The target is a Csu type fimbrial protein from Psychrobacter maritimus, or possibly one domain of it.

Target sequence: MQFKKSLMTATLVTLGGFAAMSSANAASPTSDTFDVTMTVATNCQVVAGDTINLGTVDAGVTPAIGTSTLNVACSTGTPYTISMLPSAVNSAGLGTMKGTSDNEDTIEYQMTSDSAGVIPWTDGSQGGTGTGMATNIPHEVYANVTATNLNVVKPDIYTETITVSVAY

Its site combines strand residues G77, T78, P79, T81, G127 and A167 with loop residues T42, S91, A92, V118 to P120, T122 to Q126, and Y168. The binder is a 68-residue minibinder that meets this surface mainly through its first helix, with K47 and F58 reaching in from the second.

Starting design: SMSSEERYKLRLLIASVKQAIKNYKPKVEHYKDLIDTGKADEEDKEKYKHSKKMVKKFEKLLKELEAQ

Every structure and outcome here is a computed view of the interface, and none comes from a laboratory measurement. Each mutant is built on the working design, the best so far, and compared with it. Residues belong to the binder unless identified as the target's.

The first mutant is Y24K+K57Q. Y24 packs against target T81 and hydrogen-bonds to target D123, while K57 has no persistent partner. With these substitutions introduced, predicted affinity falls. The mutant cannot be placed reliably on the target. Loss of the tyrosine is the likelier cause, since a flexible lysine is a poor copy of a flat ring, but the two changes are not separated.

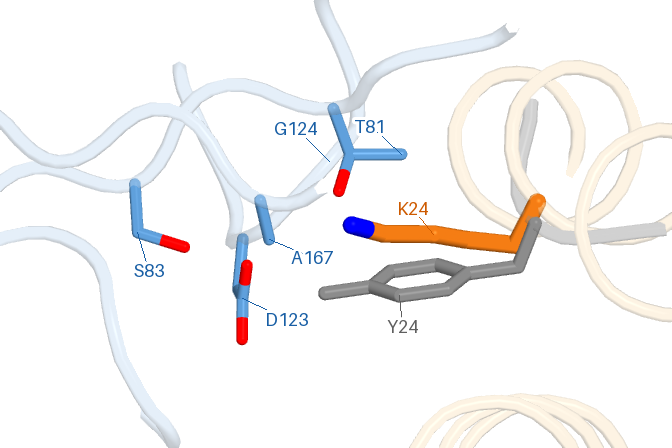
Y24K, overlaid on the working design's pose near target T81 and D123, with the old side chain gray, the new one orange and target residues blue. Throughout, dashed lines are the polar contacts of just the one model drawn; the text follows the consensus of the predictions, so the two can differ.

K27I+K47V replaces two lysines around target Y168. Both lie against that residue; K27 also touches target P79 and hydrogen-bonds to target T81 and the A167 backbone, while K47 bonds to the Y168 backbone. Under this mutant, interaction is predicted to be disfavoured, and no dependable pose emerges. Short, branched side chains probably lack the reach of lysine, and neither can supply its hydrogen bonds.

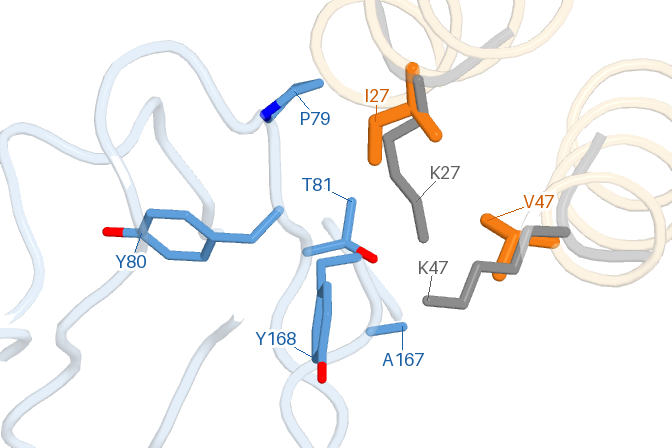
K27I+K47V, overlaid on the working design's pose near target P79, T81 and Y168.

A20L+Y24T alters neighbouring turns of the first helix, where A20 sits against target G124 and Y24 spans target T81 and D123. This binder is expected to bind more weakly than the working design. Its position on the target is uncertain. Leucine may crowd the glycine, threonine may fall short of the tyrosine's partners, or both.

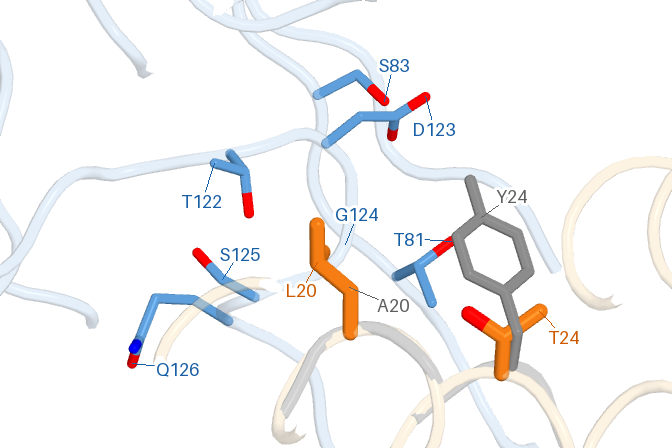
A20L+Y24T, overlaid on the working design's pose near target T81, D123 and G124.

L12A+L34K changes two distant points on the first helix: L12 rests on target V118, and L34 makes no lasting contact. In the prediction, the mutant binds far more strongly, and it becomes the working design. A12 still meets target V118, and K34 only grazes target T42. Elsewhere, Y8 now reaches target V118 and N23 touches target G127. Alanine may let the helix settle differently against the loop, though this pair alone cannot apportion the gain.

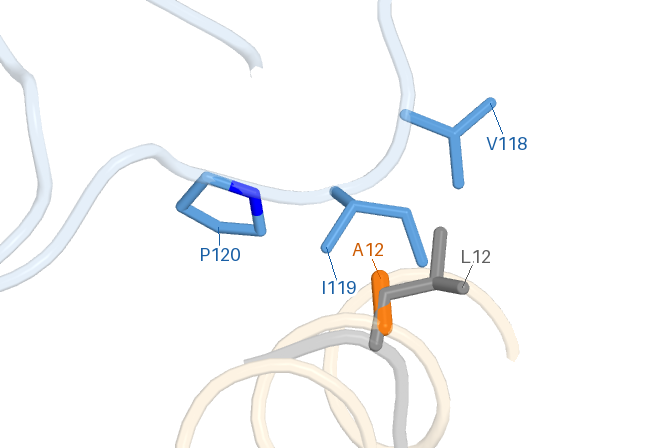
L12A beside target V118, I119 and P120.

S16T+Q19T addresses the middle of that helix. S16 packs on target P120 and hydrogen-bonds to its backbone and to target T122; Q19 lies against target S125. With the two threonines introduced, modelled affinity drops sharply. No reliable arrangement of the complex is found. Threonine keeps a hydroxyl, but it branches next to the backbone, which suits helices poorly and may obstruct a close fit at either position.

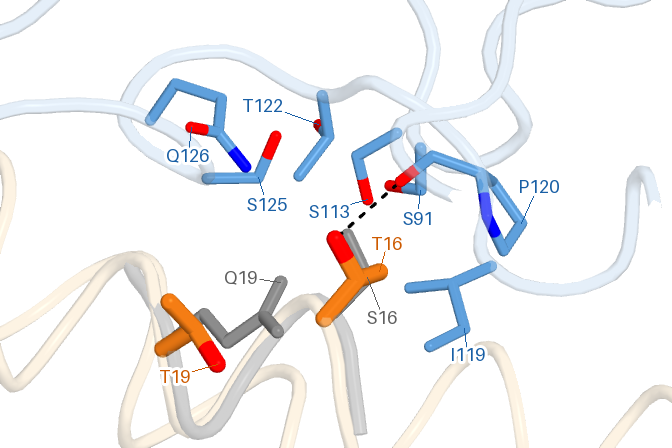
S16T+Q19T near target P120, T122 and S125.

K47M changes only the second-helix lysine that packs on target Y168 and bonds to its backbone. Under this substitution, interaction is expected to be less favourable. Methionine preserves the packing but loses the hydrogen bond, suggesting that the lysine's amino group matters as well as its length.

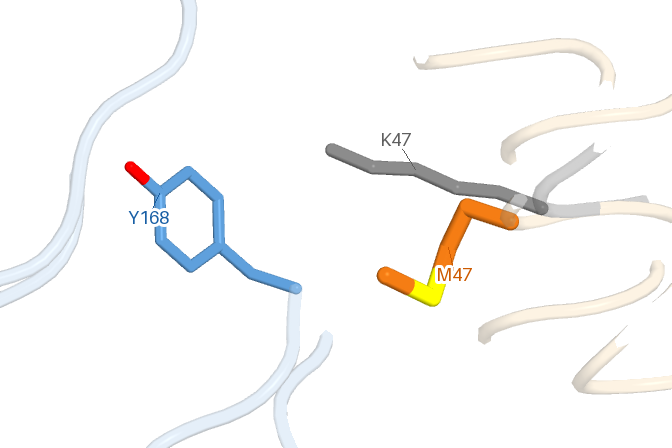
K47M beside target Y168.

S16V+K34L removes the serine that bonds to target P120 and T122 and restores leucine where K34 brushes target T42. This binder is predicted to bind far more weakly than the working design, and its pose is unresolved. Valine adds bulk and cannot make the serine's hydrogen bonds, a plausible cause, although the reversion at position 34 may contribute.

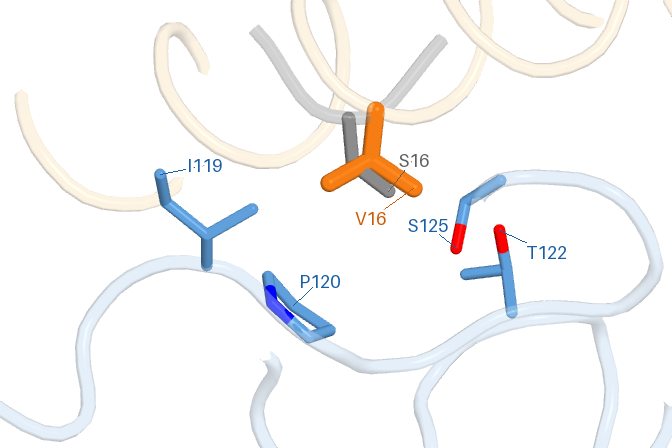
S16V near target P120 and T122.

A12T enlarges the alanine that faces target V118. Assessed for binding, the mutant is computed to hold the target less strongly. Threonine keeps the contact and even adds a hydrogen bond to the target V118 backbone, so the contacts do not explain the decline. Its lower preference for helices is one possibility.

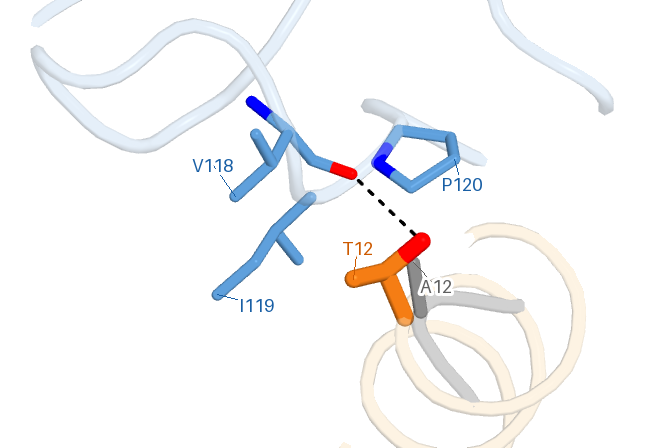
A12T beside target V118, I119 and P120.

Y24L+F58R changes both residues that approach target D123: Y24 hydrogen-bonds to it while packing on target T81, and F58 makes only glancing contact. With the pair introduced, predicted affinity decreases. L24 retains T81 but loses the hydrogen bond, and R58 forms a salt bridge with D123. K27 gains target Y80, while N23 loses target G127. The new charge pair apparently does not make up for what is given up with the two rings.

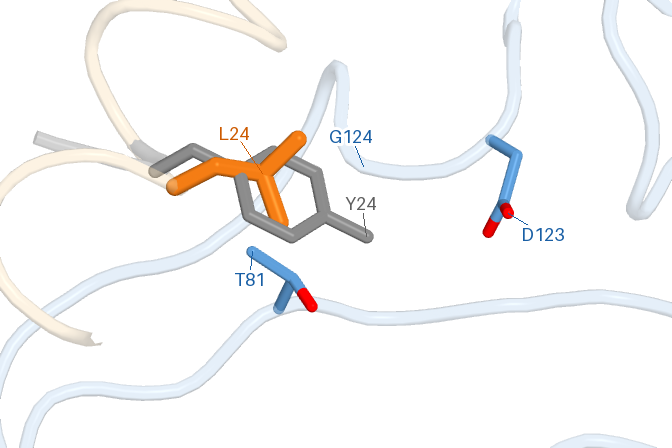
Y24L near target T81, D123 and G124.

Y8L+A12Y moves a tyrosine one turn along the helix, between two positions that both touch target V118. Under this mutant, the modelled interaction is essentially unaffected, and the working design is retained. L8 has no steady partner, whereas Y12 lies across target V118 and I119. Position 12 can thus accommodate a large ring, at least alongside L8.

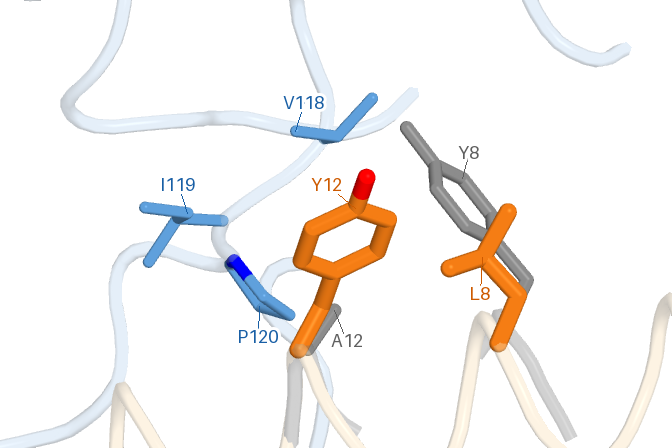
Y8L+A12Y near target V118 and I119.

Q19V shortens the side chain lying against target S125. This binder is expected to bind much more weakly than the working design. Valine still touches S125, but N23 loses its hydrogen bond to that target residue's backbone. A branched residue here may shift the helix enough to disturb the next turn, consistent with the earlier mutant containing Q19T.

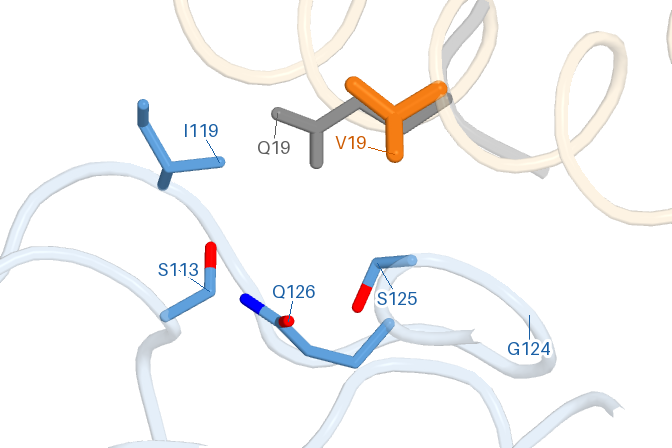
Q19V near target G124, S125 and Q126.

Y24F+Y31R replaces two tyrosines. Y24 contacts target T81 and D123, and Y31 packs on target Y168 and bonds to its backbone. The mutant is predicted to bind far less strongly, with no trustworthy pose. Phenylalanine lacks the hydroxyl for D123, and arginine gives up the ring beside Y168; either loss could be responsible.

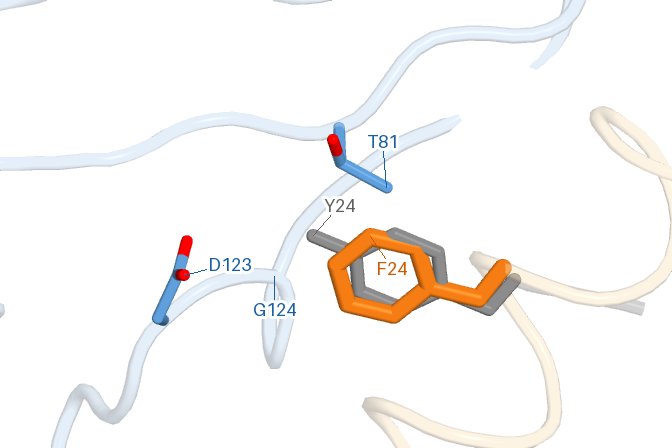
Y24F near target T81, D123 and G124.

H30F changes the histidine resting on target P79. With phenylalanine introduced, predicted affinity rises, and the substitution joins the working design. F30 covers target T42 and T78 as well as P79, although A20 loses contact with target G124. The larger, less polar ring probably buries more of the surface offered by the proline and threonines.

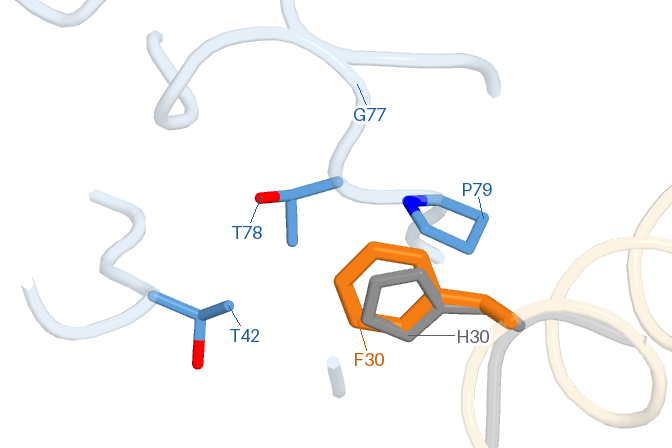
H30F near target T42, T78 and P79.

N23H+Y24S alters adjacent residues. N23 bonds to the backbone of target G124 and S125 and touches target G127, while Y24 engages target T81 and D123. Under this mutant, interaction is predicted to be strongly disfavoured. The model finds no convincing placement. Histidine may not reproduce the bonding geometry of the asparagine amide, and serine is probably too short to stand in for tyrosine.

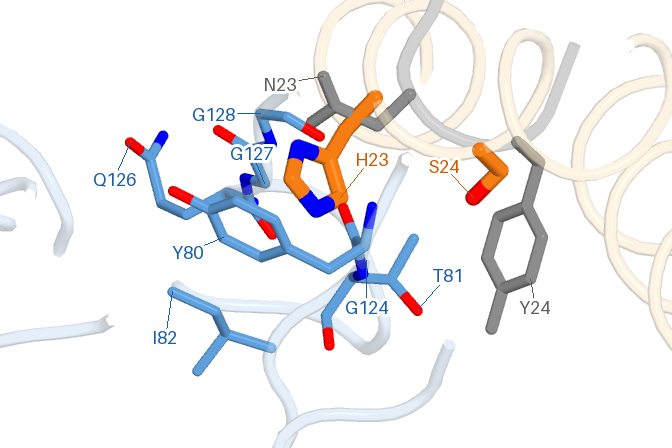
N23H+Y24S, overlaid on the working design's pose near target T81, G124 and G127.

A12L returns the original leucine to the position facing target V118. This binder is computed to bind more weakly than the working design. Leucine packs on V118 and A20 regains target G124, but N23 loses target G127 and Y31 loses its bond to the target Y168 backbone. Such distant effects suggest a small shift of the whole helix. The result supports a share for L12A in the earlier gain, though size alone cannot be the reason, since tyrosine is tolerated here in Y8L+A12Y.

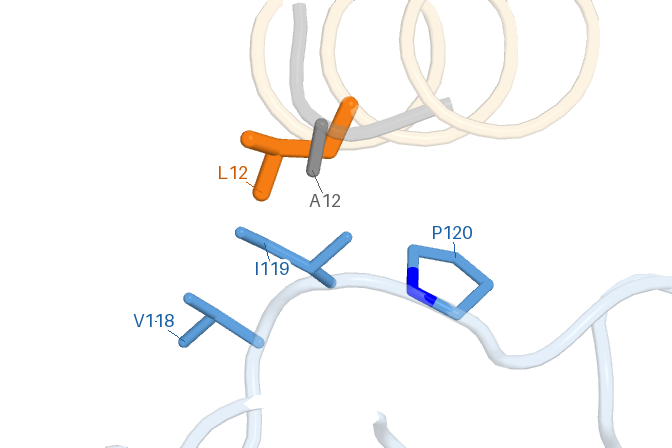
A12L beside target V118, I119 and P120.

K27M+F58Y changes one residue in each helix. K27 packs on target P79 and Y168 and bonds to target T81 and the A167 backbone; F58 rests against target D123. The mutant is expected to bind more strongly, and both substitutions are carried forward. M27 keeps the packing without the hydrogen bonds, while Y58 adds a hydrogen bond to D123. A20 recovers target G124 and N23 loses target G127. A flexible nonpolar chain plausibly suits the proline and tyrosine rings, and a hydroxyl suits the aspartate, but neither change is tested alone.

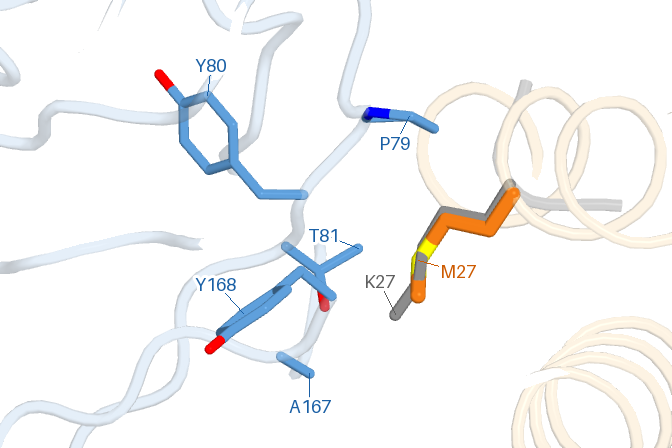
K27M near target P79, T81, A167 and Y168.

Q19I+A20P replaces the residues lying on target S125 and G124, respectively. With these substitutions introduced, modelled affinity falls steeply, and the binding pose is left undetermined. Proline tends to break a helix, and isoleucine again puts a branch next to the backbone at position 19, so both are plausible liabilities.

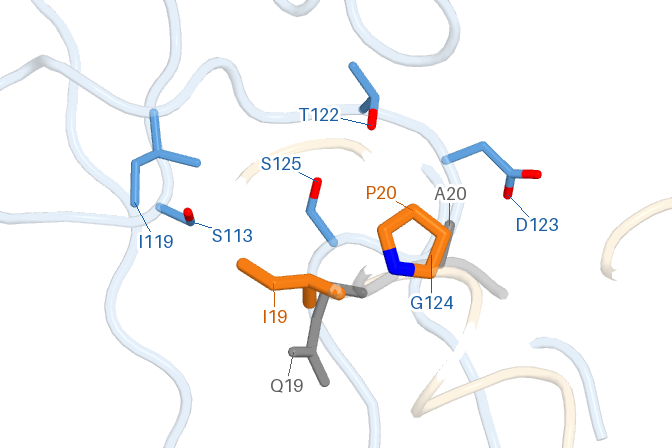
Q19I+A20P near target G124 and S125.

Y8L, now on its own, replaces the tyrosine that touches target V118. Under this substitution, predicted interaction is about unchanged, and the working design keeps Y8. Leucine makes no sustained contact, while P26 picks up target P79. The contact from position 8 appears dispensable.

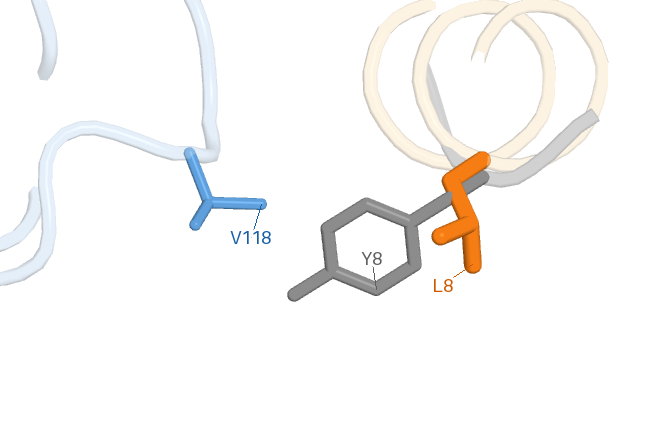
Y8L beside target V118.

M27H puts a ring in place of the methionine that packs on target P79 and Y168. The mutant is predicted to bind far less strongly than the working design. Histidine keeps both partners and adds target Y80, and Y24 gains target G124, so lost contacts do not account for the result. A rigid, polar ring may fit this space less well than a flexible chain.

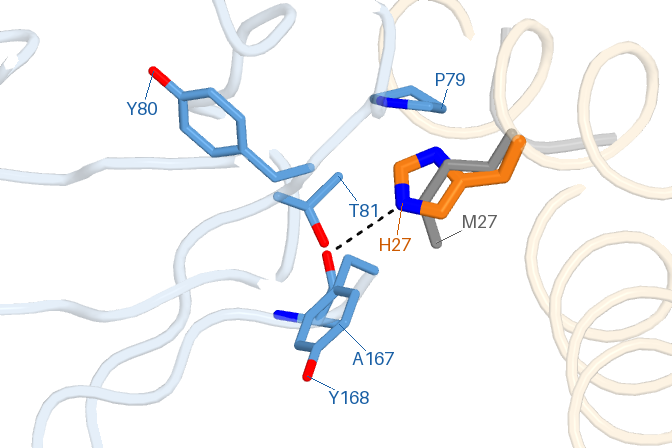
M27H near target P79, Y80 and Y168.

The best design overall is L12A+K27M+H30F+L34K+F58Y. It is predicted to bind far more strongly than the starting design, and its interface is modelled with confidence.

Final design: SMSSEERYKLRALIASVKQAIKNYKPMVEFYKDKIDTGKADEEDKEKYKHSKKMVKKYEKLLKELEAQ

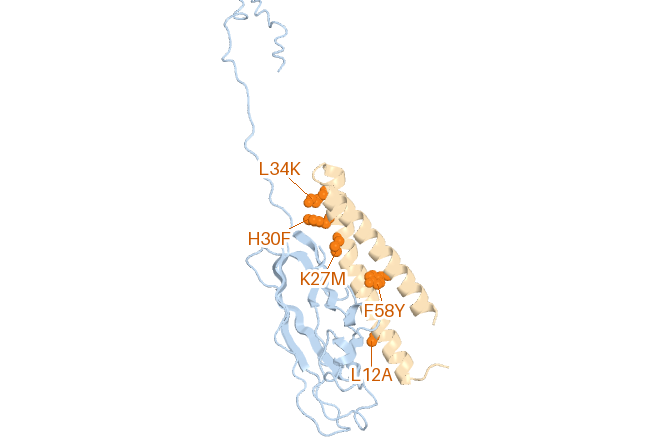
The final complex, with the target pale blue, the binder pale orange and side chains that differ from the start as orange spheres.

For this target, the predictions favour a helix that lies along the loop from target V118 to S125, with a small, polar centre. S16 bonds to target P120 and T122, A20 sits against target G124, N23 bonds to the loop backbone, and Q19 covers target S125. Valine at 19 is strongly disfavoured on its own, and every paired mutant that changes 16, 19, 20 or 23 also fares worse, which argues against branching, added bulk or proline there. At the edge by target V118, alanine at 12 is preferred to leucine or threonine, while position 8 accepts tyrosine or leucine.

Around target T81 and D123, the predictions favour tyrosines at 24 and 58, which offer both packing and hydrogen bonds. Every mutant lacking Y24 ranks lower, although each carries a second substitution. Around target P79 and Y168, they favour nonpolar cover: phenylalanine at 30, methionine rather than histidine at 27, and the retained ring of Y31, with lysine kept at 47 to bond to the target backbone. Extra contacts alone are a poor guide, since mutants that add a hydrogen bond or a salt bridge can still be predicted to bind more weakly.